# Fitting a minibinder to a DUF4440 protein

How can a small helical protein cover an oily surface that has charged groups scattered around it? This site on a DUF4440 domain-containing protein from Bacteroidota poses that problem: its strands carry aromatic rings, with aspartate, glutamate and lysine close by. Every structure and outcome here is computed, and none was measured in a laboratory.

Target sequence: MKRIMITGILSLTTFLFATGQTKMIPSLNNQKKEKMDTTILKNTIVKKAIDALQAADRQTWFSMFTIEAELYDDGNKMDFKTFFDIGHERFTSIDKVENNGLNVYGKFHSDKWGDFKTYFRFHINDKDKIERLDVGQADY

Starting binder, 65 residues: SEEEKLAEEVRRLIRRVRERAKDKEKGRELVARLYEMLEDIAKGGLFFILNAGFEALERAARAIE

Modelled complex:
């Protein structure tokens, strides 16, 4: 019995995937996008969280928070949604770290909205889970 | 809400660009970006990103007046 899958699989695996195909040469330029160094992050929970953010690893990111985790965004308490993948949000540099590794300052990029100086301040409980995250525009 | 206030500011800037942009093509492009921001506000995007993005679009709008 012949499967339609054969043609479908062929079409997808080699062609694509999309993005890539018609833009392979530009994708070499995409490989030149910065590989952001996070070795300045000495708190292992913070480093793991930011590494997950940088890799767009949504599952690892959310797994690091308590169920009741709170988000403060520019000082406003917001529903905890943390949709960093709407514009592929990520740090492009970590410029300084304070408060025993819990306060991170760097340049942050949205593919949609541009680049901004940003703070991430982590509040971590005794079980090594993040129970509150403060994010926002930074002036440093 | 802060999200509703930002959406109102975005709509106000759309009207301003339509009224004042001297470069009509850049004006239309900027209006399209502002409508995209309204969509992202509705989807629950990170507020500080959208605020920072709005400030950049506001500067761009003034540059083409």
């Amino acid at each position: 019995m012949k499967r339609i899958m054969i043609t479908g699989i062929l079409s997808l695996t080699t062609f694509l995937f999309a993005t890539g195909q018609t833009k392979m040469i530009p994708s070499l330029n995409n490989q030149k996008k910065e590989k952001m160094d996070t070795t300045i992050l000495k708190n292992t929970i913070v480093k793991k969280a930011i590494d997950a953010l940088q890799a767009a690893d949504r599952q690892t990111w959310f797994s690091m928070f308590t169920i009741e985790a709170e988000l403060y965004d520019d000082g406003n308490k917001m529903d905890f949604k943390t949709f960093f993948d709407i514009g592929h949000e990520r740090f492009t540099s970590i410029d300084k770290v304070e408060n025993n590794g819990l306060n991170v300052y760097g340049k942050f990029h949205s593919d949609k909205w541009g680049d901004f100086k940003t703070y991430f301040r982590f509040h971590i409980n005794d079980k090594d889970k993040i129970e509150r995250l403060d994010v926002g525009q930074a002036d440093y | 809400s802060e999200e509703e206030k930002l959406a109102e500011e975005v709509r106000r800037l759309i009207r301003r660009v339509r009224e004042r942009a001297k470069d009509k093509e850049k004006g239309r492009e900027l209006v399209a970006r502002l409508y995209e921001m309204l969509e992202d506000i509705a989807k629950g995007g990170l507020f500080f990103i959208l605020n920072a993005g709005f400030e950049a679009l506001e500067r761009a709008a003034r540059a083409i007046e």

Edits always refer to the binder. Each mutant is made from the incumbent, the best design so far, and its edits carry forward only if it becomes the new incumbent.

## Helices 2 and 3 against the target's strands

Does K43W+I49F help or harm binding? Binder Lys43, in helix 2, has no steady partner, while Ile49, in helix 3, sits among target Glu89, Phe108, Ser110, Trp113 and Phe116. The pair greatly harms predicted binding, and no reliable pose emerges. A phenyl ring may be too bulky for the isoleucine's niche, though the edits cannot be separated.

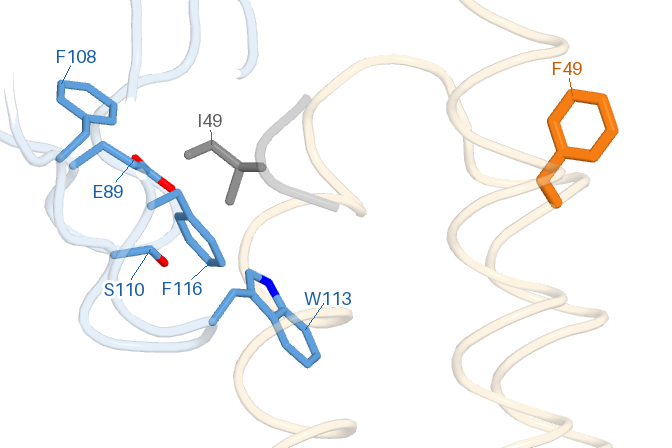
I49F is overlaid on the incumbent's pose near target Phe108, Trp113 and Phe116, with the old side chain gray, the new one orange and target residues blue. Only one of the repeated predictions is pictured each time, with dashes for its possible hydrogen bonds; some don't hold up in repeat predictions, and the text doesn't count them.

Would F47Y+F48I hold the target more firmly? Both helix 3 residues hydrogen-bond through their backbones to target Asp73. Phe47 also meets target Met78, and Phe48 reaches target Asp74, Phe108, Thr118 and Val135 through Gln137. No, the modelled hold is less firm. The backbone bonds survive a shift in pose, but Tyr47 leaves Met78, and Ile48 loses Asp74, Phe108, Thr118 and Gln137 while gaining target Phe116. Reduced coverage of the strands plausibly contributes.

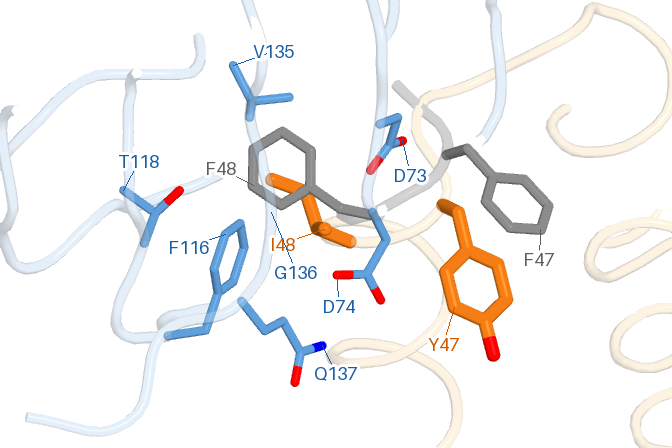
F47Y+F48I is shown near target Asp73, Phe116 and Val135.

What is E36W+G53Y likely to do? Binder Glu36 forms a salt bridge with target Lys112, and binder Gly53 grazes target Trp113. It is expected to diminish binding sharply, and the binder cannot be placed with confidence. Removing the charge pair, crowding Trp113, or both could be responsible.

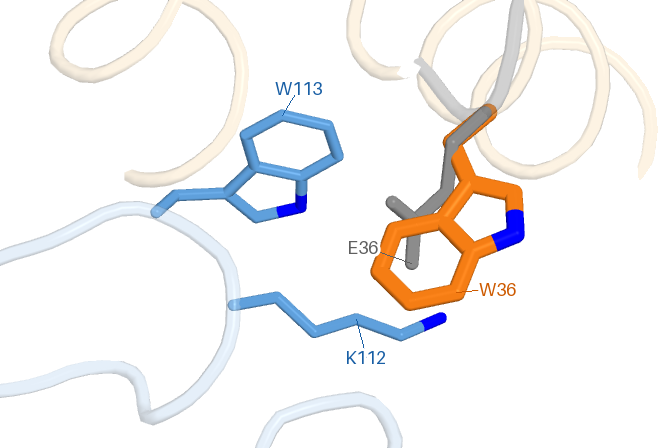
E36W is overlaid on the incumbent's pose beside target Lys112 and Trp113.

Is R33E+D40L a help or a harm? In helix 2, Arg33 hydrogen-bonds to the backbone of target Lys112 and leans on Trp113. Binder Asp40 pairs with that lysine's charge, hydrogen-bonds to the tryptophan and touches target Ile86. It is a predicted harm. Glu33 finds no lasting partner and Leu40 merely rests against Trp113, suggesting that nonpolar contact cannot replace this polar network.

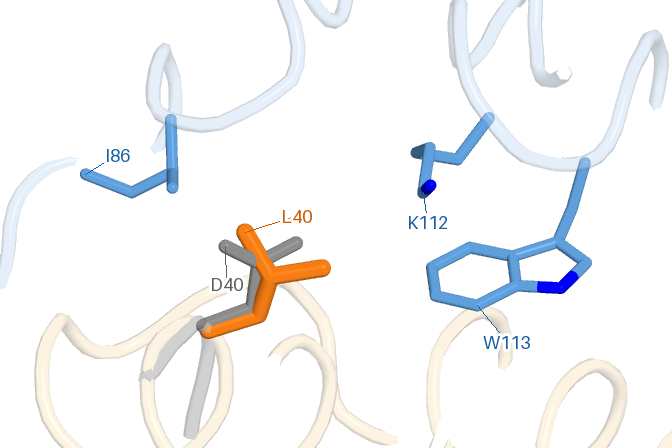
D40L is shown near target Ile86, Lys112 and Trp113, with the old binder overlaid on the new pose.

## The start of helix 3

Does F48K, replacing the ring that lies across target Phe108, Thr118 and Val135, give a firmer grip? No, the predicted grip is far weaker, with no dependable pose. Lysine probably pays to shed water here while offering none of the ring's broad surface.

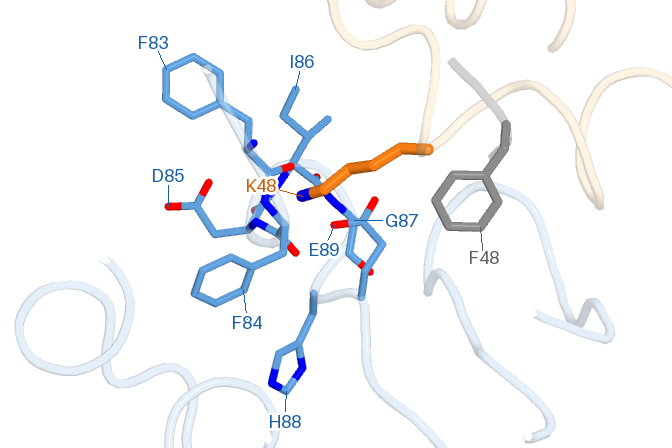
F48K is overlaid on the incumbent's pose, with target Phe83 through Glu89 drawn.

What should follow from K43Y+I49F, which changes the binder's unengaged Lys43 and the Ile49 nestled among the target's aromatic rings? Predicted binding falls steeply, again without a convincing pose. The shared I49F is the natural suspect, although both mutants also put an aromatic residue at position 43.

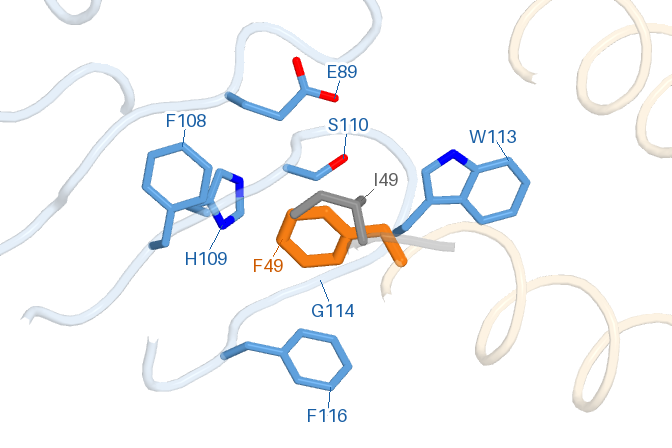
I49F is shown among target Glu89, Phe108, Trp113 and Phe116.

Does I49K help or harm in that same niche, where the isoleucine also touches target Glu89? It harms computed binding. Lys49 forms a salt bridge with Glu89 but loses Phe108, and in the shifted pose binder Phe48 leaves target Asp74. The new charge pair apparently fails to repay the lost nonpolar fit.

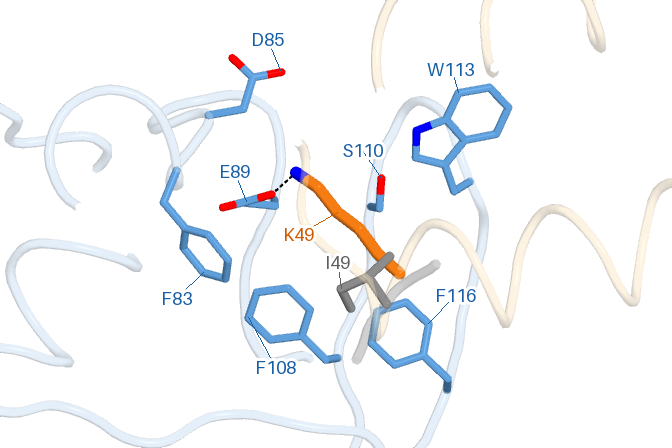
I49K is shown with target Glu89, Phe108, Ser110 and Trp113.

## Helix 1 and target Met78

Is the target held more firmly after E3Q+E29Q? Binder Glu3 lies against target Met78, while Glu29, in helix 2, makes no steady contact. Yes, more firmly in the prediction, and this mutant becomes the incumbent. Gln3 still meets Met78 and Gln29 stays unengaged, so the contacts do not explain the gain. Less negative charge may suit a site with several acidic residues.

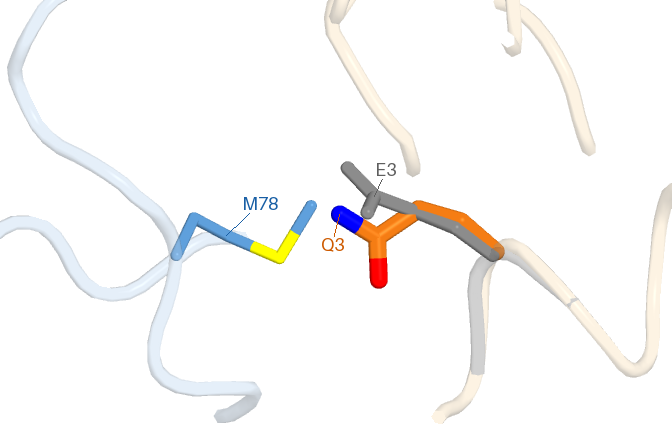
E3Q is shown beside target Met78, with the old binder overlaid on the new pose.

What is Q3V likely to do, given that the glutamine touches target Met78? It enhances predicted binding, and Val3 joins Gln29 in the new incumbent. The pose shifts with the Met78 contact intact. A small hydrocarbon side chain is plausibly a better neighbor for methionine than an amide.

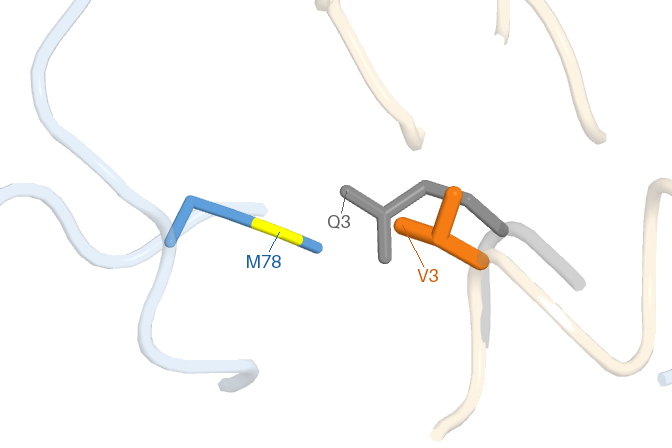
Q3V is shown beside target Met78.

## Along helix 3

Will L50W+A56M help or harm? Binder Leu50 rests on target Trp113, and binder Ala56 has no regular partner. The computed harm is large. The binder moves, and both new side chains only skim Trp113. Their added bulk may keep the helix from settling closely.

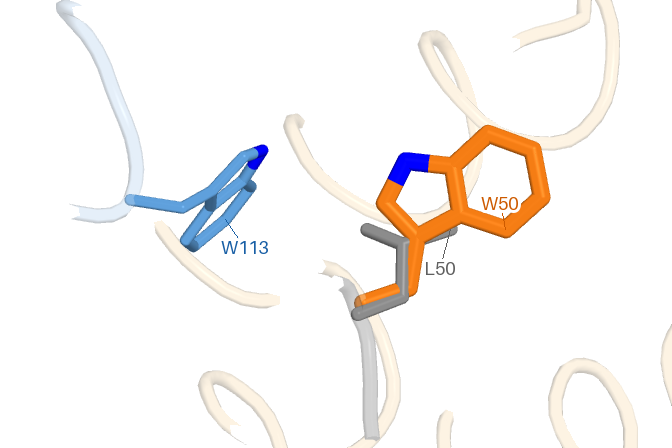
L50W is shown next to target Trp113.

Does F47V+A56E tighten the hold? Binder Phe47 touches target Asp73 and Met78, whereas Ala56 is unengaged. No, the predicted hold is about as firm, so the incumbent stays. Val47 keeps the backbone bond but loses Met78, and binder Ile49 leaves target Ser110. New contacts in the shifted pose may compensate: binder Leu46 reaches target Asp73 and Thr82, and binder Glu36 reaches Trp113.

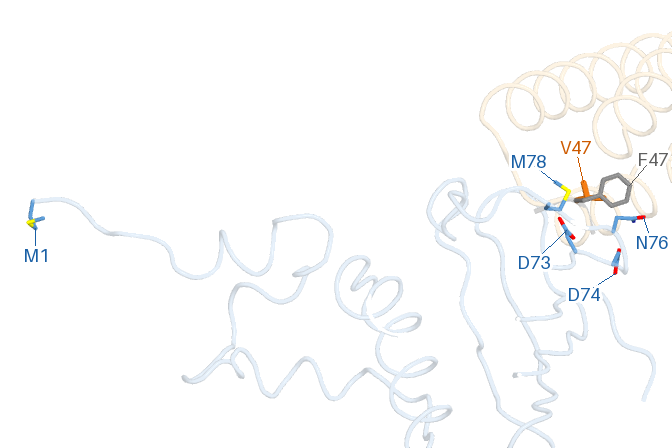
F47V is shown near target Asp73, Asn76 and Met78.

What would I49R do, with the isoleucine now touching target Phe108, Ser110, Trp113 and Phe116? It is expected to diminish binding. Arg49 forms a salt bridge with target Glu89 but loses Phe108 and Ser110. As the pose moves, binder Asn51 gains a hydrogen bond to target Asp74, while binder Val3 and Asp40 leave target Met78 and Ile86, respectively. As with lysine, a long charged chain seems a poor substitute for compact hydrocarbon.

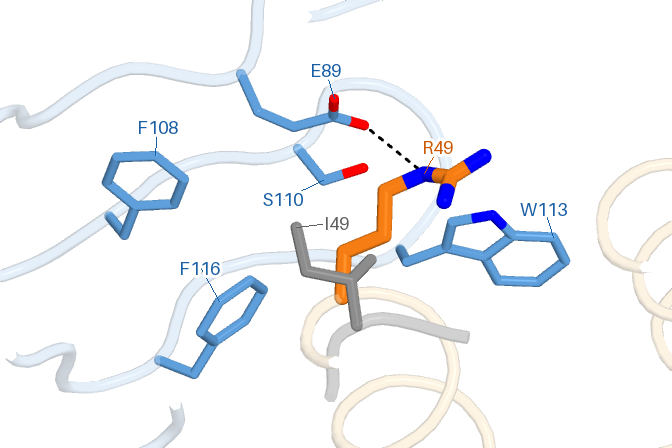
I49R is shown among target Glu89, Phe108, Trp113 and Phe116.

Does E58W help or harm, when binder Glu58 has no steady contact with the target? It severely harms predicted binding, leaving no trustworthy pose. The contacts offer no explanation.

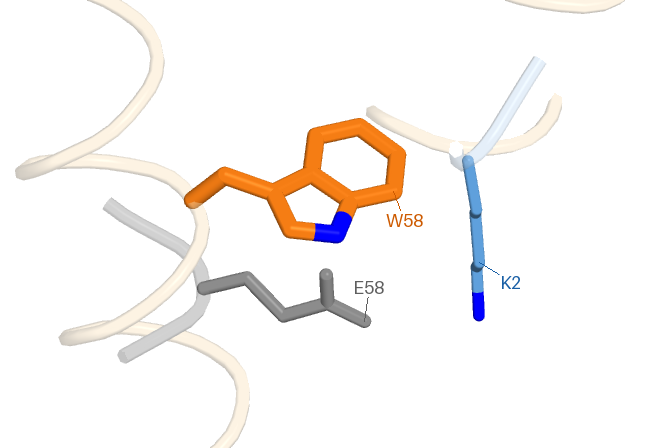
E58W is overlaid on the incumbent's pose, with target Lys2 drawn.

Could F48S secure the target more firmly? The incumbent's ring covers target Asp74, Phe108, Phe116, Thr118 and Val135 through Gln137. No, modelled binding is far weaker, and no clear placement is found. Serine is probably too small and polar for this broad patch.

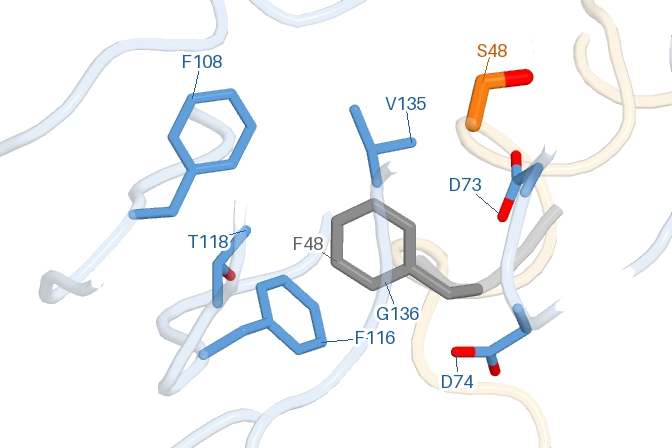
F48S is overlaid on the incumbent's pose near target Phe108, Phe116 and Val135.

## The connecting loop and neighboring helices

What is the likely effect of G44E+F48L? Gly44, in the binder's loop, brushes target Ile86, while Phe48 spans the strands. Predicted binding drops greatly. In an altered pose, Glu44 makes a backbone hydrogen bond to target Thr82 but approaches the like charge of target Asp79. Leu48 covers less of the strands, binder Phe47 loses its packing, and binder Ile49 leaves Phe108. Repulsion and poorer fit may both matter.

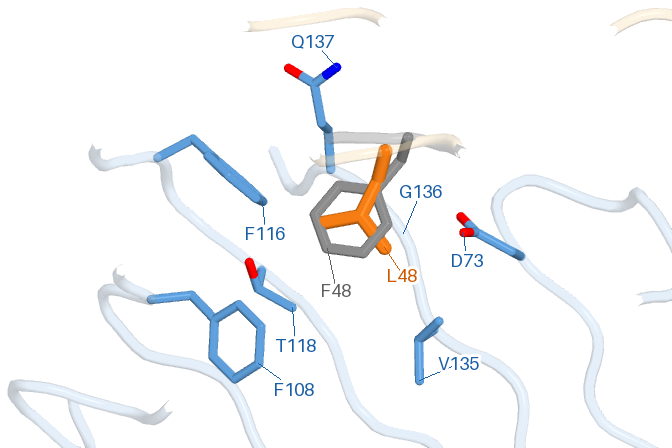
F48L is shown near target Asp73, Phe108, Phe116 and Val135.

Is E9F+F47M helpful or harmful? Glu9, in helix 1, has no steady partner, and binder Phe47 lies against target Asp73 and Met78. It is predicted to be very harmful. Phe9 stays unengaged, Met47 keeps only the backbone bond, and binder Glu2 and Val3 part from target Asn76 and Met78. That movement of helix 1 may explain the loss, but either edit could cause it.

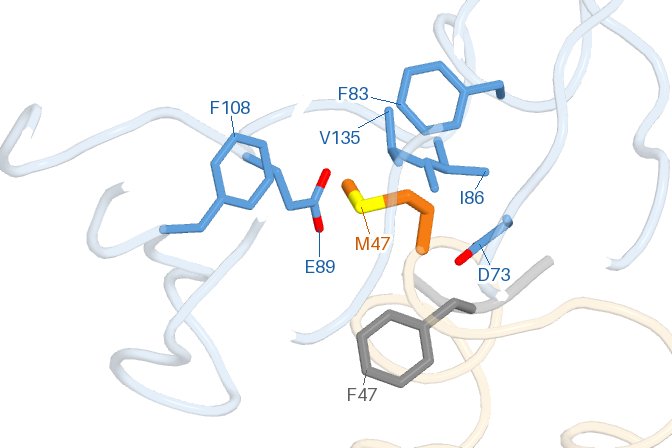
F47M is shown with target Asp73, Phe83 and Ile86, with the old binder overlaid on the new pose.

Does M37Q+E55L leave the target more firmly bound? Binder Met37 presses against target Trp113, while binder Glu55 lacks a lasting contact. No, less firmly in the computed complex. Gln37 hardly reaches Trp113, Leu55 finds no partner, and the shifted binder loses the links from Arg33 and Glu36 to target Lys112. Methionine may help hold helix 2 where those links can form.

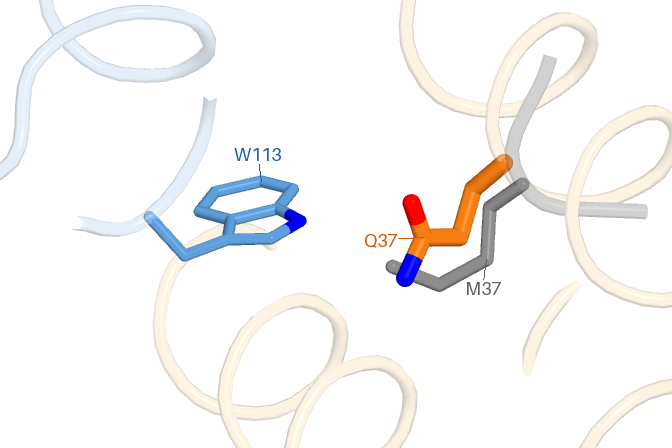
M37Q is shown beside target Trp113.

What is L46P+F47L likely to do? Leu46, in the binder's loop, touches target Phe108, and Phe47 meets Asp73 and Met78. The pair enhances predicted binding, and this mutant becomes the incumbent. Pro46 meets target Ile86, while Leu47 keeps the backbone bond and Met78 and adds target Asn76. In the new pose, binder Glu36, Phe48 and Leu50 gain target Trp113, Phe84 and Ile86, respectively, while binder Val3, Phe48 and Ile49 lose target Met78, Gln137 and Ser110. Proline may stiffen the entry to helix 3, but neither edit is tested alone.

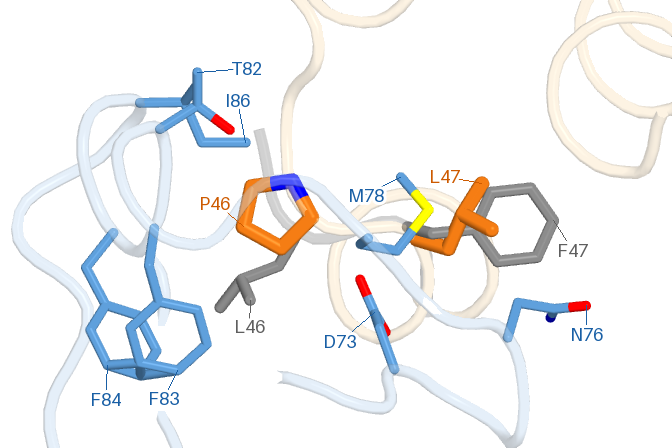
L46P+F47L is shown near target Asp73, Asn76, Met78 and Ile86.

## The whole interface

The best design overall carries E3V+E29Q+L46P+F47L. It has a confidently modelled interface and is predicted to bind far better than the start.

Final sequence: SEVEKLAEEVRRLIRRVRERAKDKEKGRQLVARLYEMLEDIAKGGPLFILNAGFEALERAARAIE

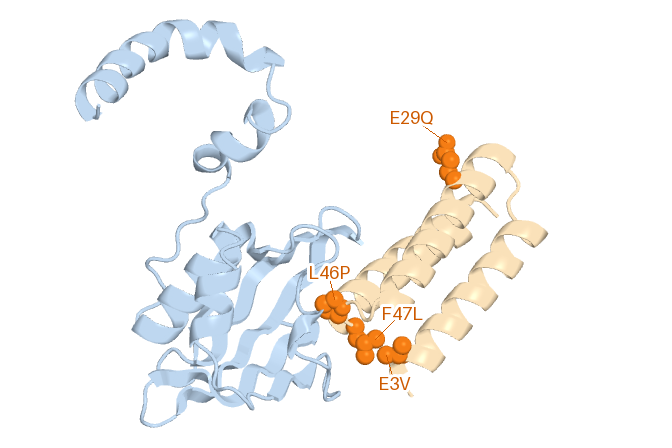
The whole final complex shows the target in pale blue and the binder in pale orange, with side chains that differ from the start as orange spheres.

The predictions favor a nonpolar anchor at the start of helix 3: the broad ring of Phe48 across the target's strands, and compact Ile49 against target Phe108, Trp113 and Phe116. The backbone at binder positions 47 and 48 hydrogen-bonds to target Asp73. Binder Met37 and Leu50 supply nonpolar contact with Trp113, while charged Arg33, Glu36 and Asp40 engage target Lys112 and that tryptophan. At the edges, the predictions prefer valine at binder position 3 and proline with leucine at 46 and 47. Gln29 is retained, though its own contribution is unknown.

They disfavor lysine or serine at binder position 48, positive charge at 49 even when it forms a salt bridge, and tryptophan at 58. Paired edits also suggest avoiding extra bulk around target Trp113, an acid near target Asp79, and loss of the polar links to target Lys112.